Student: The target is a PAC domain-containing protein from Candidatus Thorarchaeota.

Target sequence: MEESLRDMLKHGRKFERMRTTEPGIFIRKIPQSKNEPTYLAVEINPVDKSGNPINKIGVIIRNRLELDAIRTILSQKKIDEVFQAIERVSQHQLENEKKISE

Starting minibinder: MSVYEQVVKLGEKLFSPEEGGGFLSLMKIVMLAFMSEEDLKEFLKQVKNIVKENPDDKEMKLHEIQKSLFKYVVKKVNQ

Here is the predicted structure of the unmutated complex.
């Protein structure tokens, strides 16, 4: 594993994706920007039945601080309440589009 | 149009569901659950600046937008 990571840092293309043994967990090369050197980050990207990532660009977790924070908020009950609200808004928009097309 | 709706429309304009749908879903949840009106105004401004600075690089734009959003996630956890 570590040897492949060193190679990716040295030779990988901008935003290059590398698979891990876990479906849906990838490693991405983050290119150098203004004041940040190039580095590697974890990408979370759900996979289809063939094991291919569903999104072209998943959710990228760049460091331990982001990882810990994201894990903390995802465990909160508020997440379920927000999902329900999003679903209600989406259903309302679909109904309005149906009315307009009549 | 609300600041929330402006950010969502901008995100959907920049990225198709196939390109960044998972992140767009996470962004909506974070904005609704954990961000104040002032946070949303600041985030909208940051997104507009990121787009302006990276007109032709979708991957860089999405990366920078995610980085910006996650500052609010970290802020919430530290409260």
């Amino acid at each position: 594993m570590e040897e492949s990571l060193r190679d990716m840092l040295k030779h990988g293309r901008k935003f290059e994706r590398m698979r891990t043994t876990e479906p849906g967990i990838f490693i991405r090369k983050i290119p150098q920007s203004k004041n940040e050197p190039t580095y590697l980050a974890v990408e979370i990207n759900p996979v289809d039945k063939s094991g291919n990532p569903i999104n072209k660009i998943g959710v990228i977790i760049r460091n331990r601080l982001e990882l810990d924070a994201i894990r903390t908020i995802l465990s909160q009950k508020k997440i379920d309440e927000v999902f329900q609200a999003i679903e209600r808004v989406s259903q309302h928009q679909l109904e309005n589009e149906k009315k307009i097309s009549e | 149009m609300s600041v929330y709706e402006q950010v969502v429309k901008l995100g959907e304009k920049l990225f198709s569901p196939e390109e960044g749908g998972g992140f767009l879903s996470l962004m909506k949840i974070v904005m609704l659950a954990f961000m104040s009106e002032e946070d949303l105004k600041e985030f909208l401004k940051q997104v507009k600046n990121i787009v302006k600075e990276n007109p032709d690089d979708k991957e860089m734009k999405l990366h920078e937008i995610q980085k910006s959003l996650f500052k609010y996630v970290v802020k919430k956890v530290n409260q």

Tutor: All the structures and binding outcomes here are computed predictions, not measurements.

Student: Does changing the binder with Asp57→Thr, Met60→Glu and Lys67→Asp leave its affinity intact?

Tutor: No, predicted affinity drops sharply. Binder loop position 57 loses its salt bridge to target Lys14. In helix 4, position 67 trades a salt bridge with target Glu36 for a like charge near target Glu66, while Glu60 still touches target Phe15. Poorer charge pairing is a plausible cause, though no substitution is tested alone.

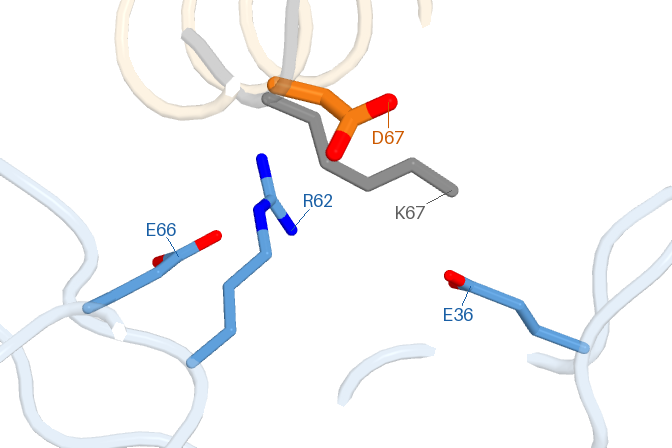
Lys67→Asp is shown by target Glu36, Arg62 and Glu66, with the old side chain gray, the new one orange and target residues blue. Dashes in these pictures mark polar contacts in a single prediction; a bond that most other predictions lack is treated as absent in the text.

Student: Does Phe70→Asn impair binding?

Tutor: Yes, predicted binding is severely impaired. The ring on binder helix 4 rests against target Val59, Glu66 and Ile70. Asparagine hydrogen-bonds to that glutamate but leaves the valine and isoleucine, suggesting that a polar bond cannot replace the hydrophobic packing.

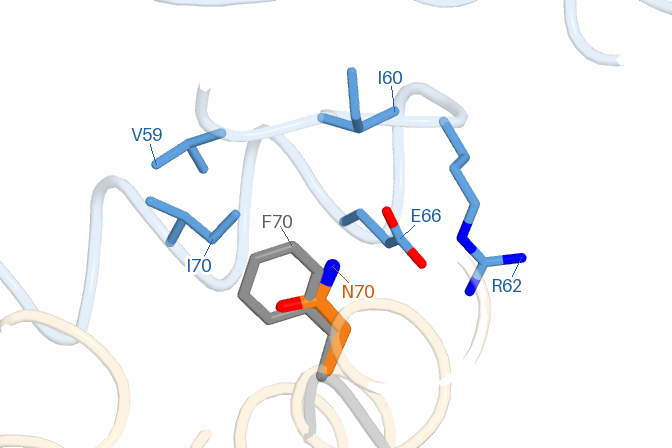
Phe70→Asn is shown with target Val59, Glu66 and Ile70.

Student: Good or bad for binding: Phe70→Asn with Tyr72→His and Val77→Ala?

Tutor: Very bad, by prediction. Binder Asn70 now also bonds to the backbone of target Ile60, but still lacks the ring's hydrophobic contacts. Binder position 72 has no steady contact either way, and Ala77 keeps valine's partners, target Ala69 and Thr72. Losing the ring probably suffices to explain this.

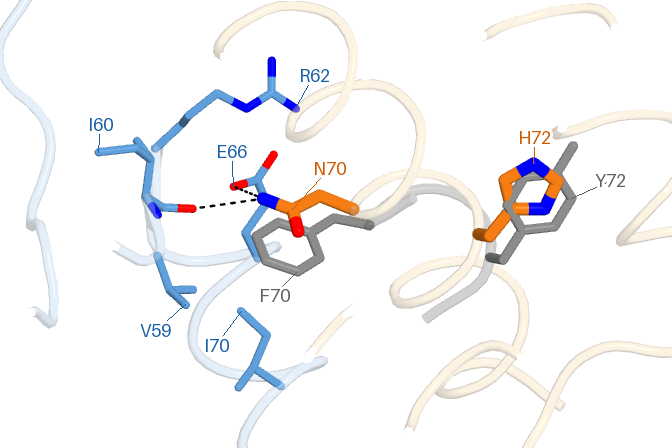
Phe70→Asn and Tyr72→His appear with target Val59, Ile60, Glu66 and Ile70.

Student: Is binding enhanced in the Pro17→Gln variant?

Tutor: Yes, predicted binding is enhanced, and this becomes the parent, the design that further substitutions build on. Proline in this binder loop only grazes target Asn55, whereas glutamine hydrogen-bonds to it through its backbone. Proline restricts the chain and lacks an amide hydrogen, so the benefit may come from removing it.

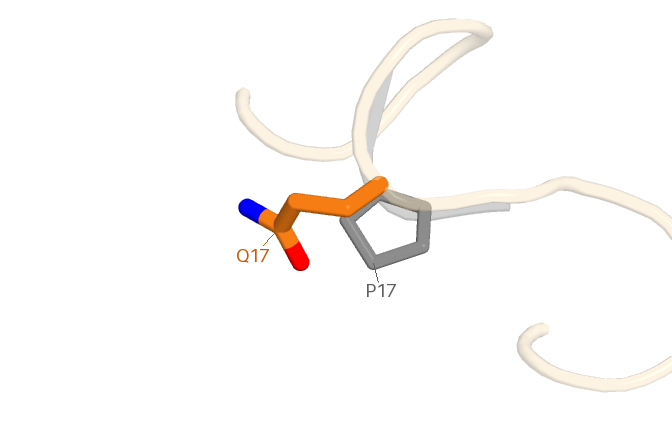
Pro17→Gln is shown, with no target residue close enough to draw.

Student: What happens to binding with Glu18→Met, Glu19→Lys and Glu64→Asn?

Tutor: It is predicted to go down. Binder loop positions 18 and 19 lose their backbone pairing with target Lys56 and Ile57, although Met18 leans on that lysine. Binder Gln17 and Gly22 also lose their bonds to target Asn55. Binder position 64 has no steady contact before or after, so the disturbed loop seems the likelier cause.

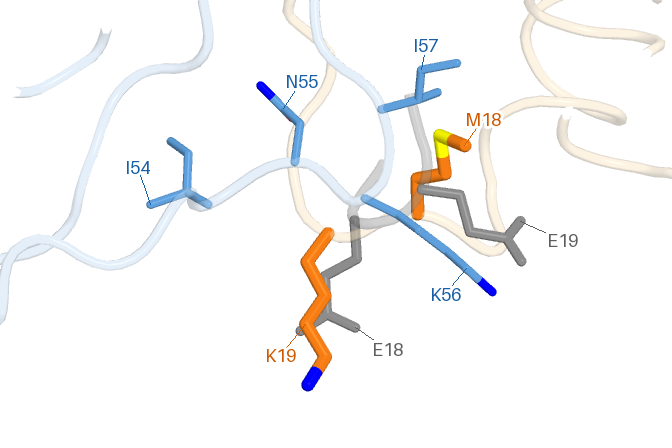
Glu18→Met and Glu19→Lys appear beside target Asn55, Lys56 and Ile57.

Student: Would the Leu32→Phe variant bind less well than the parent?

Tutor: Yes, less well in the prediction. Either side chain on binder helix 2 meets target Val82, so the contacts don't explain the loss.

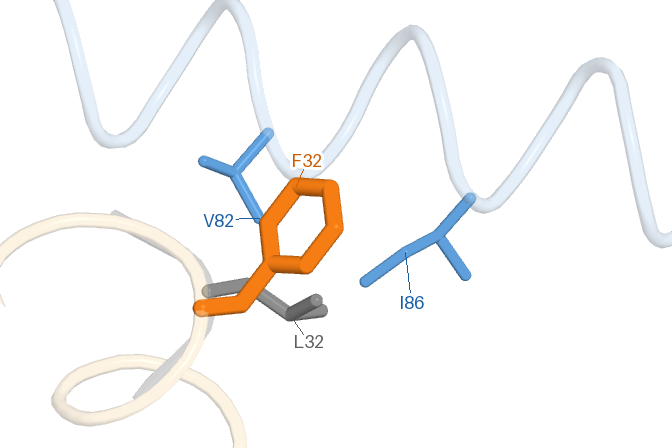
Leu32→Phe is shown with target Val82 and Ile86.

Student: Do Glu19→Asp, Phe23→Trp and Gln66→Val leave affinity intact?

Tutor: No, predicted affinity falls steeply, and the binder cannot be placed reliably. In the parent, Glu19 pairs with the backbone of target Ile57, Phe23 brushes target Val59, and Gln66 hydrogen-bonds to target Arg62 and the backbone of target Gly58 and Ile60. Valine's side chain cannot make those bonds, which may matter, but the other substitutions could contribute.

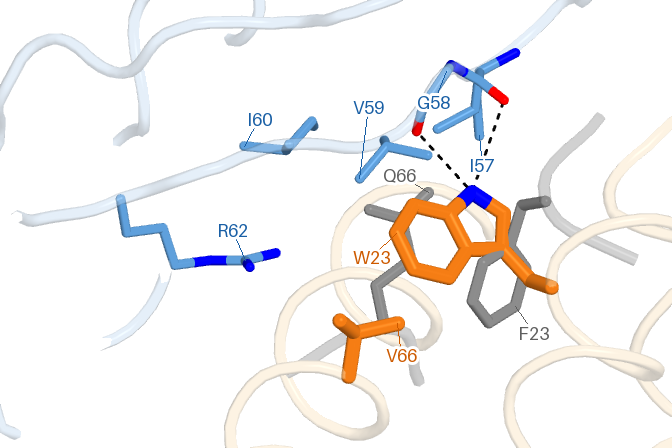
Gln66→Val and Phe23→Trp appear with target Gly58, Val59, Ile60 and Arg62.

Student: Do Glu59→Phe, His63→Glu and Gln66→Leu impair binding?

Tutor: Yes, predicted binding is greatly impaired, again with no trustworthy arrangement of the complex. Along binder helix 4, this replaces Glu59, which pairs with target Arg28, His63, which bonds to target Arg62, and the amide of Gln66. Both variants that make position 66 hydrophobic fare badly, which is suggestive, but neither isolates it.

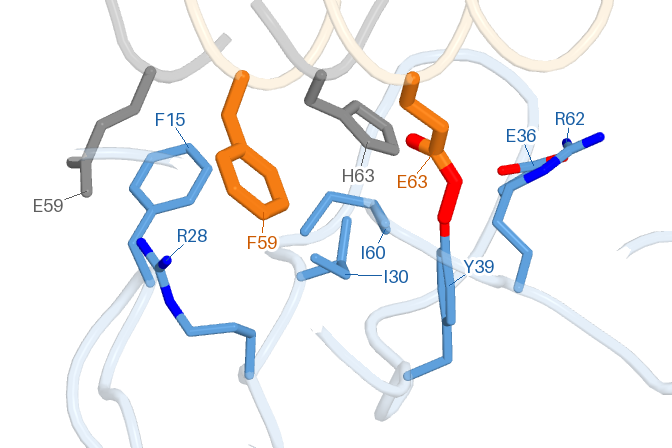
His63→Glu and Glu59→Phe appear with target Phe15, Arg28, Ile30 and Arg62.

Student: Good or bad for binding: His63→Val?

Tutor: Good, the prediction says, and it becomes the parent. Valine keeps contact with target Ile30 while giving up histidine's bonds to target Arg62, and binder Glu59 loses its salt bridge to target Arg28. However, binder Gln66 now settles against target Val59 and Ile60. The smaller side chain may let helix 4 fit more closely.

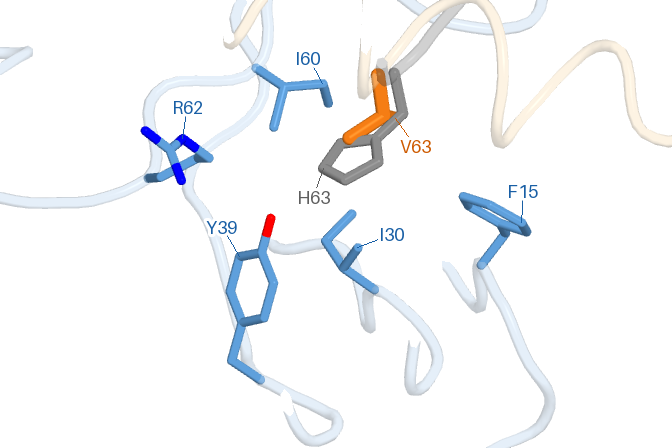
His63→Val is shown with target Phe15, Ile30 and Arg62.

Student: Is binding enhanced by Ala33→Met?

Tutor: No, it is predicted to be greatly diminished. Alanine on binder helix 2 only skims target Lys78 and Val82. Methionine reaches target Gln76, Lys78 and Ile79, but binder Phe34 loses target Ile79 and binder Val73 loses target Ile70. The added bulk may wedge existing contacts apart.

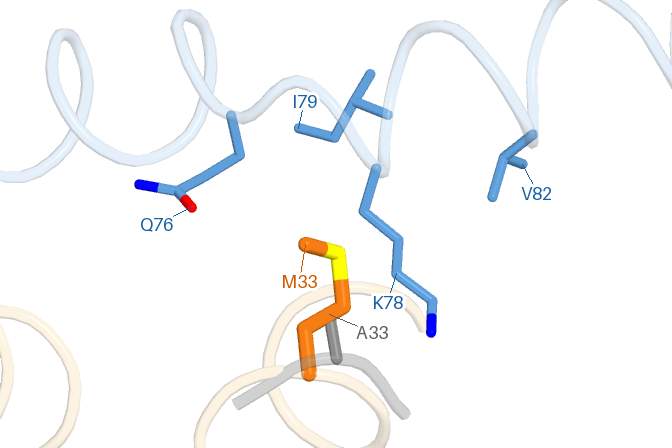
Ala33→Met appears among target Gln76, Lys78, Ile79 and Val82.

Student: What happens with Leu32→Ala, Phe70→Asn and Val73→Ile?

Tutor: Binding is expected to go down. Shortening binder Leu32 removes most of its contact with target Val82 and Ile86, and Asn70 again bonds to target Glu66 while abandoning target Val59 and Ile70. Binder position 73 keeps its partners, so lost packing at the other two sites is the likely cause.

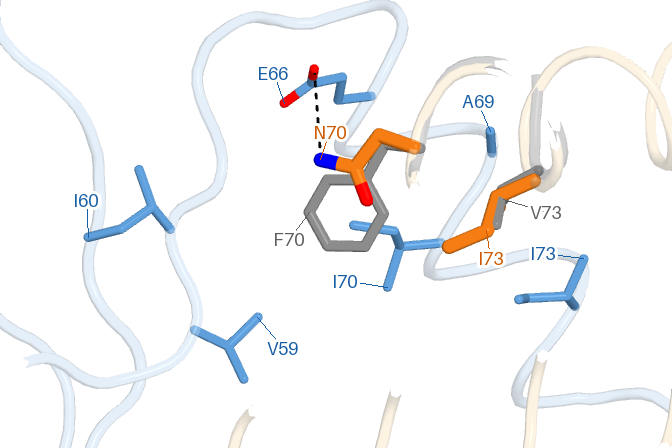
Phe70→Asn and Val73→Ile appear with target Val59, Glu66, Ile70 and Ile73.

Student: Would the Glu64→Ile variant bind less well than the parent?

Tutor: No, about as well by prediction, so the parent stays. Glutamate on binder helix 4 lies near the like charge of target Glu36, while isoleucine finds no steady partner. That repulsion apparently costs little.

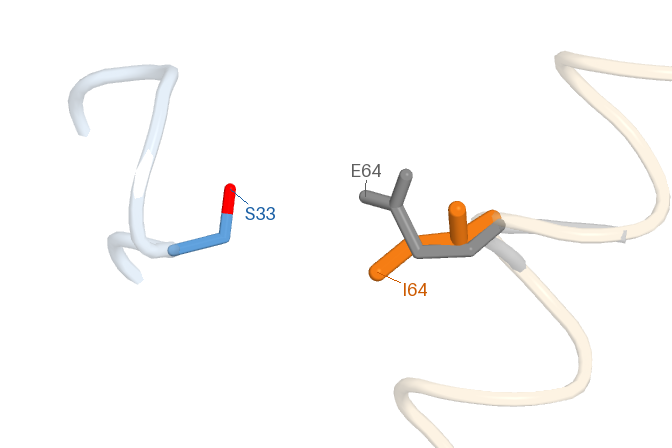
Glu64→Ile is shown with target Ser33.

Student: Do Gly22→Ala, Glu59→Asp and Val77→Ala leave affinity intact?

Tutor: Predicted affinity actually increases, and all three pass into the parent. Ala22 on binder helix 2 keeps the backbone bond to target Asn55 and adds contact with target Pro46. Binder Asp59 stays against target Phe15 and Ile57 and gains a salt bridge to target Lys56. Binder Ala77 still meets target Ala69 and Thr72. The added methyl and the charge pair could both help, but their effects can't be separated.

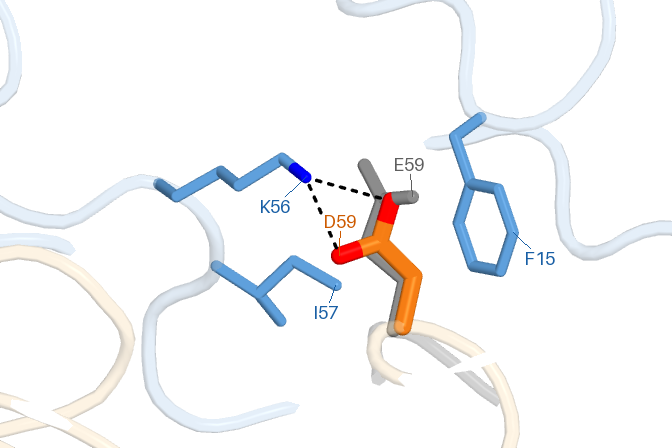
Glu59→Asp is shown with target Phe15, Lys56 and Ile57.

Student: Does Val73→Ile alone impair binding?

Tutor: No, predicted binding is left intact, and the parent keeps valine. Both residues on binder helix 4 sit against target Ala69, Ile70 and Ile73, so this patch seems to accept the extra carbon without rewarding it.

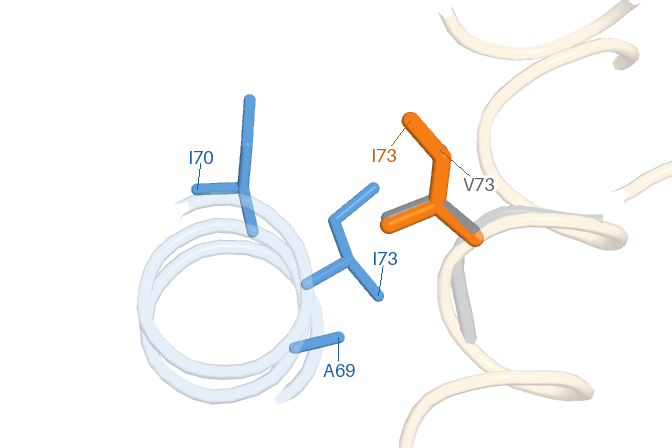
Val73→Ile appears with target Ala69, Ile70 and Ile73.

Student: Good or bad for binding: Leu26→Phe, Lys76→Val and Ala77→Met?

Tutor: Neither, as predicted, and none is kept. Binder Phe26 adds target Ile73, which position 76 touches as either lysine or valine. Binder Met77 extends to target Leu65 and Asp68, but binder Val73 loses target Ile70. The gains may be offset, or simply worth little.

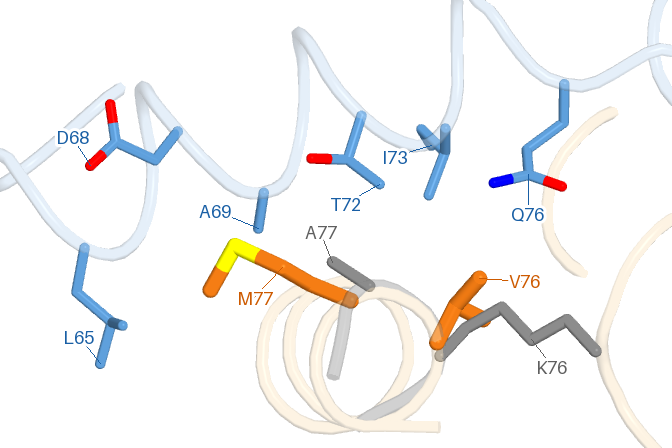
Ala77→Met and Lys76→Val appear with target Leu65, Asp68, Thr72 and Ile73.

Student: Is binding enhanced by Lys67→Asp, Phe70→Arg and Val74→Arg?

Tutor: No, modelled binding is much diminished. Binder Asp67 loses the salt bridge to target Glu36. Binder Arg70 gains one with target Glu66, but sits near the positive target Arg62 and gives up target Val59 and Ile70. Binder Arg74 lacks valine's packing against target Leu65 and Ala69. The new polar contacts seem unable to repay these losses.

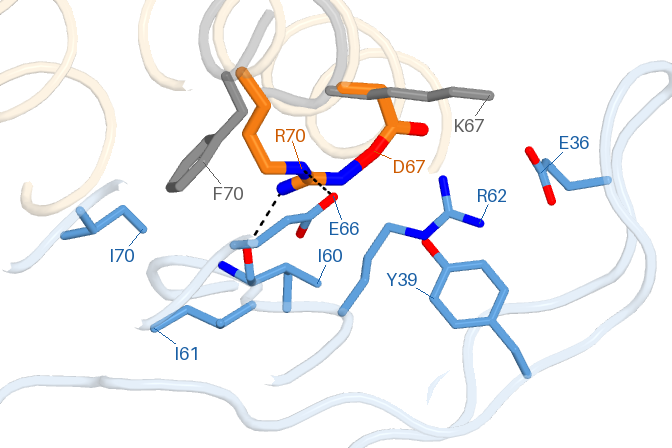
Phe70→Arg and Lys67→Asp appear with target Glu36, Arg62, Glu66 and Ile70.

Student: What happens to binding with Leu26→Phe alone?

Tutor: It is predicted to stay put, so leucine remains. The ring on binder helix 2 covers target Val59 and Ile70 as leucine does, while binder Val73 loses that isoleucine. A larger hydrophobic residue appears tolerated, with no net benefit.

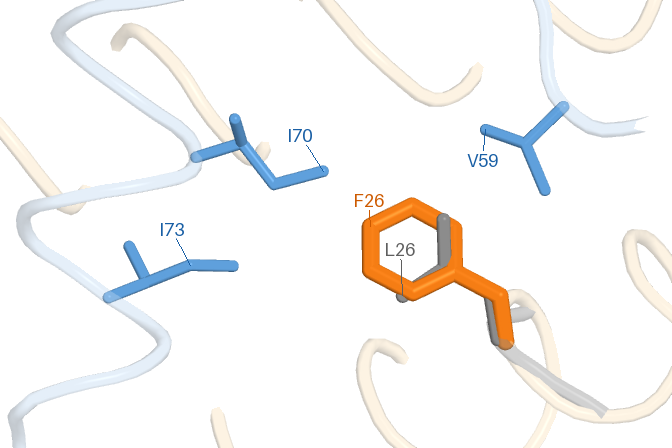
Leu26→Phe is shown with target Val59, Ile70 and Ile73.

Student: Which design is best overall?

Tutor: The one carrying Pro17→Gln, Gly22→Ala, Glu59→Asp, His63→Val and Val77→Ala. It is predicted to bind far better than the starting design, and its interface is modelled with confidence.

Final sequence: MSVYEQVVKLGEKLFSQEEGGAFLSLMKIVMLAFMSEEDLKEFLKQVKNIVKENPDDKDMKLVEIQKSLFKYVVKKANQ

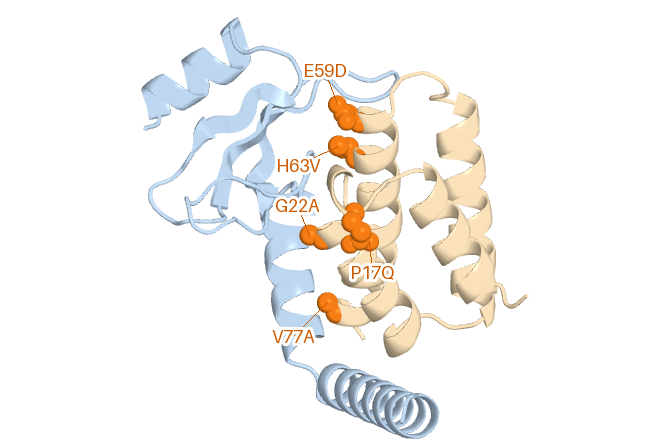
The whole final complex shows the target in pale blue and the binder in pale orange, with side chains that differ from the start as orange spheres.

Student: What does this target want from a binder?

Tutor: The predictions favor hydrophobic cover over target Val59, Ala69, Ile70 and Ile73. Binder Phe70 has the clearest support, flanked by leucine or phenylalanine at 26 and valine or isoleucine at 73. Binder Ile29, Leu32 and Phe34 extend that cover to target Phe83, Val82 and Ile79, respectively.

They also favor a binder loop at 17 to 19 whose backbone bonds to target Asn55 through Ile57, with glutamine preferred over proline at 17. On helix 4, they prefer valine to histidine at 63, facing target Ile30. The best design retains Gln66 for bonding to the target backbone and Lys67 opposite target Glu36, and adds a small Ala22 by target Pro46 and an acidic Asp59 by target Lys56, though the evidence for these four comes from combined substitutions.

The predictions argue against a polar residue at binder position 70, extra bulk at 32 or 33, and combinations that undo the loop's pairing, make 66 hydrophobic or make 67 acidic. Reaching more of the target is no guarantee of improvement, especially when existing packing is lost.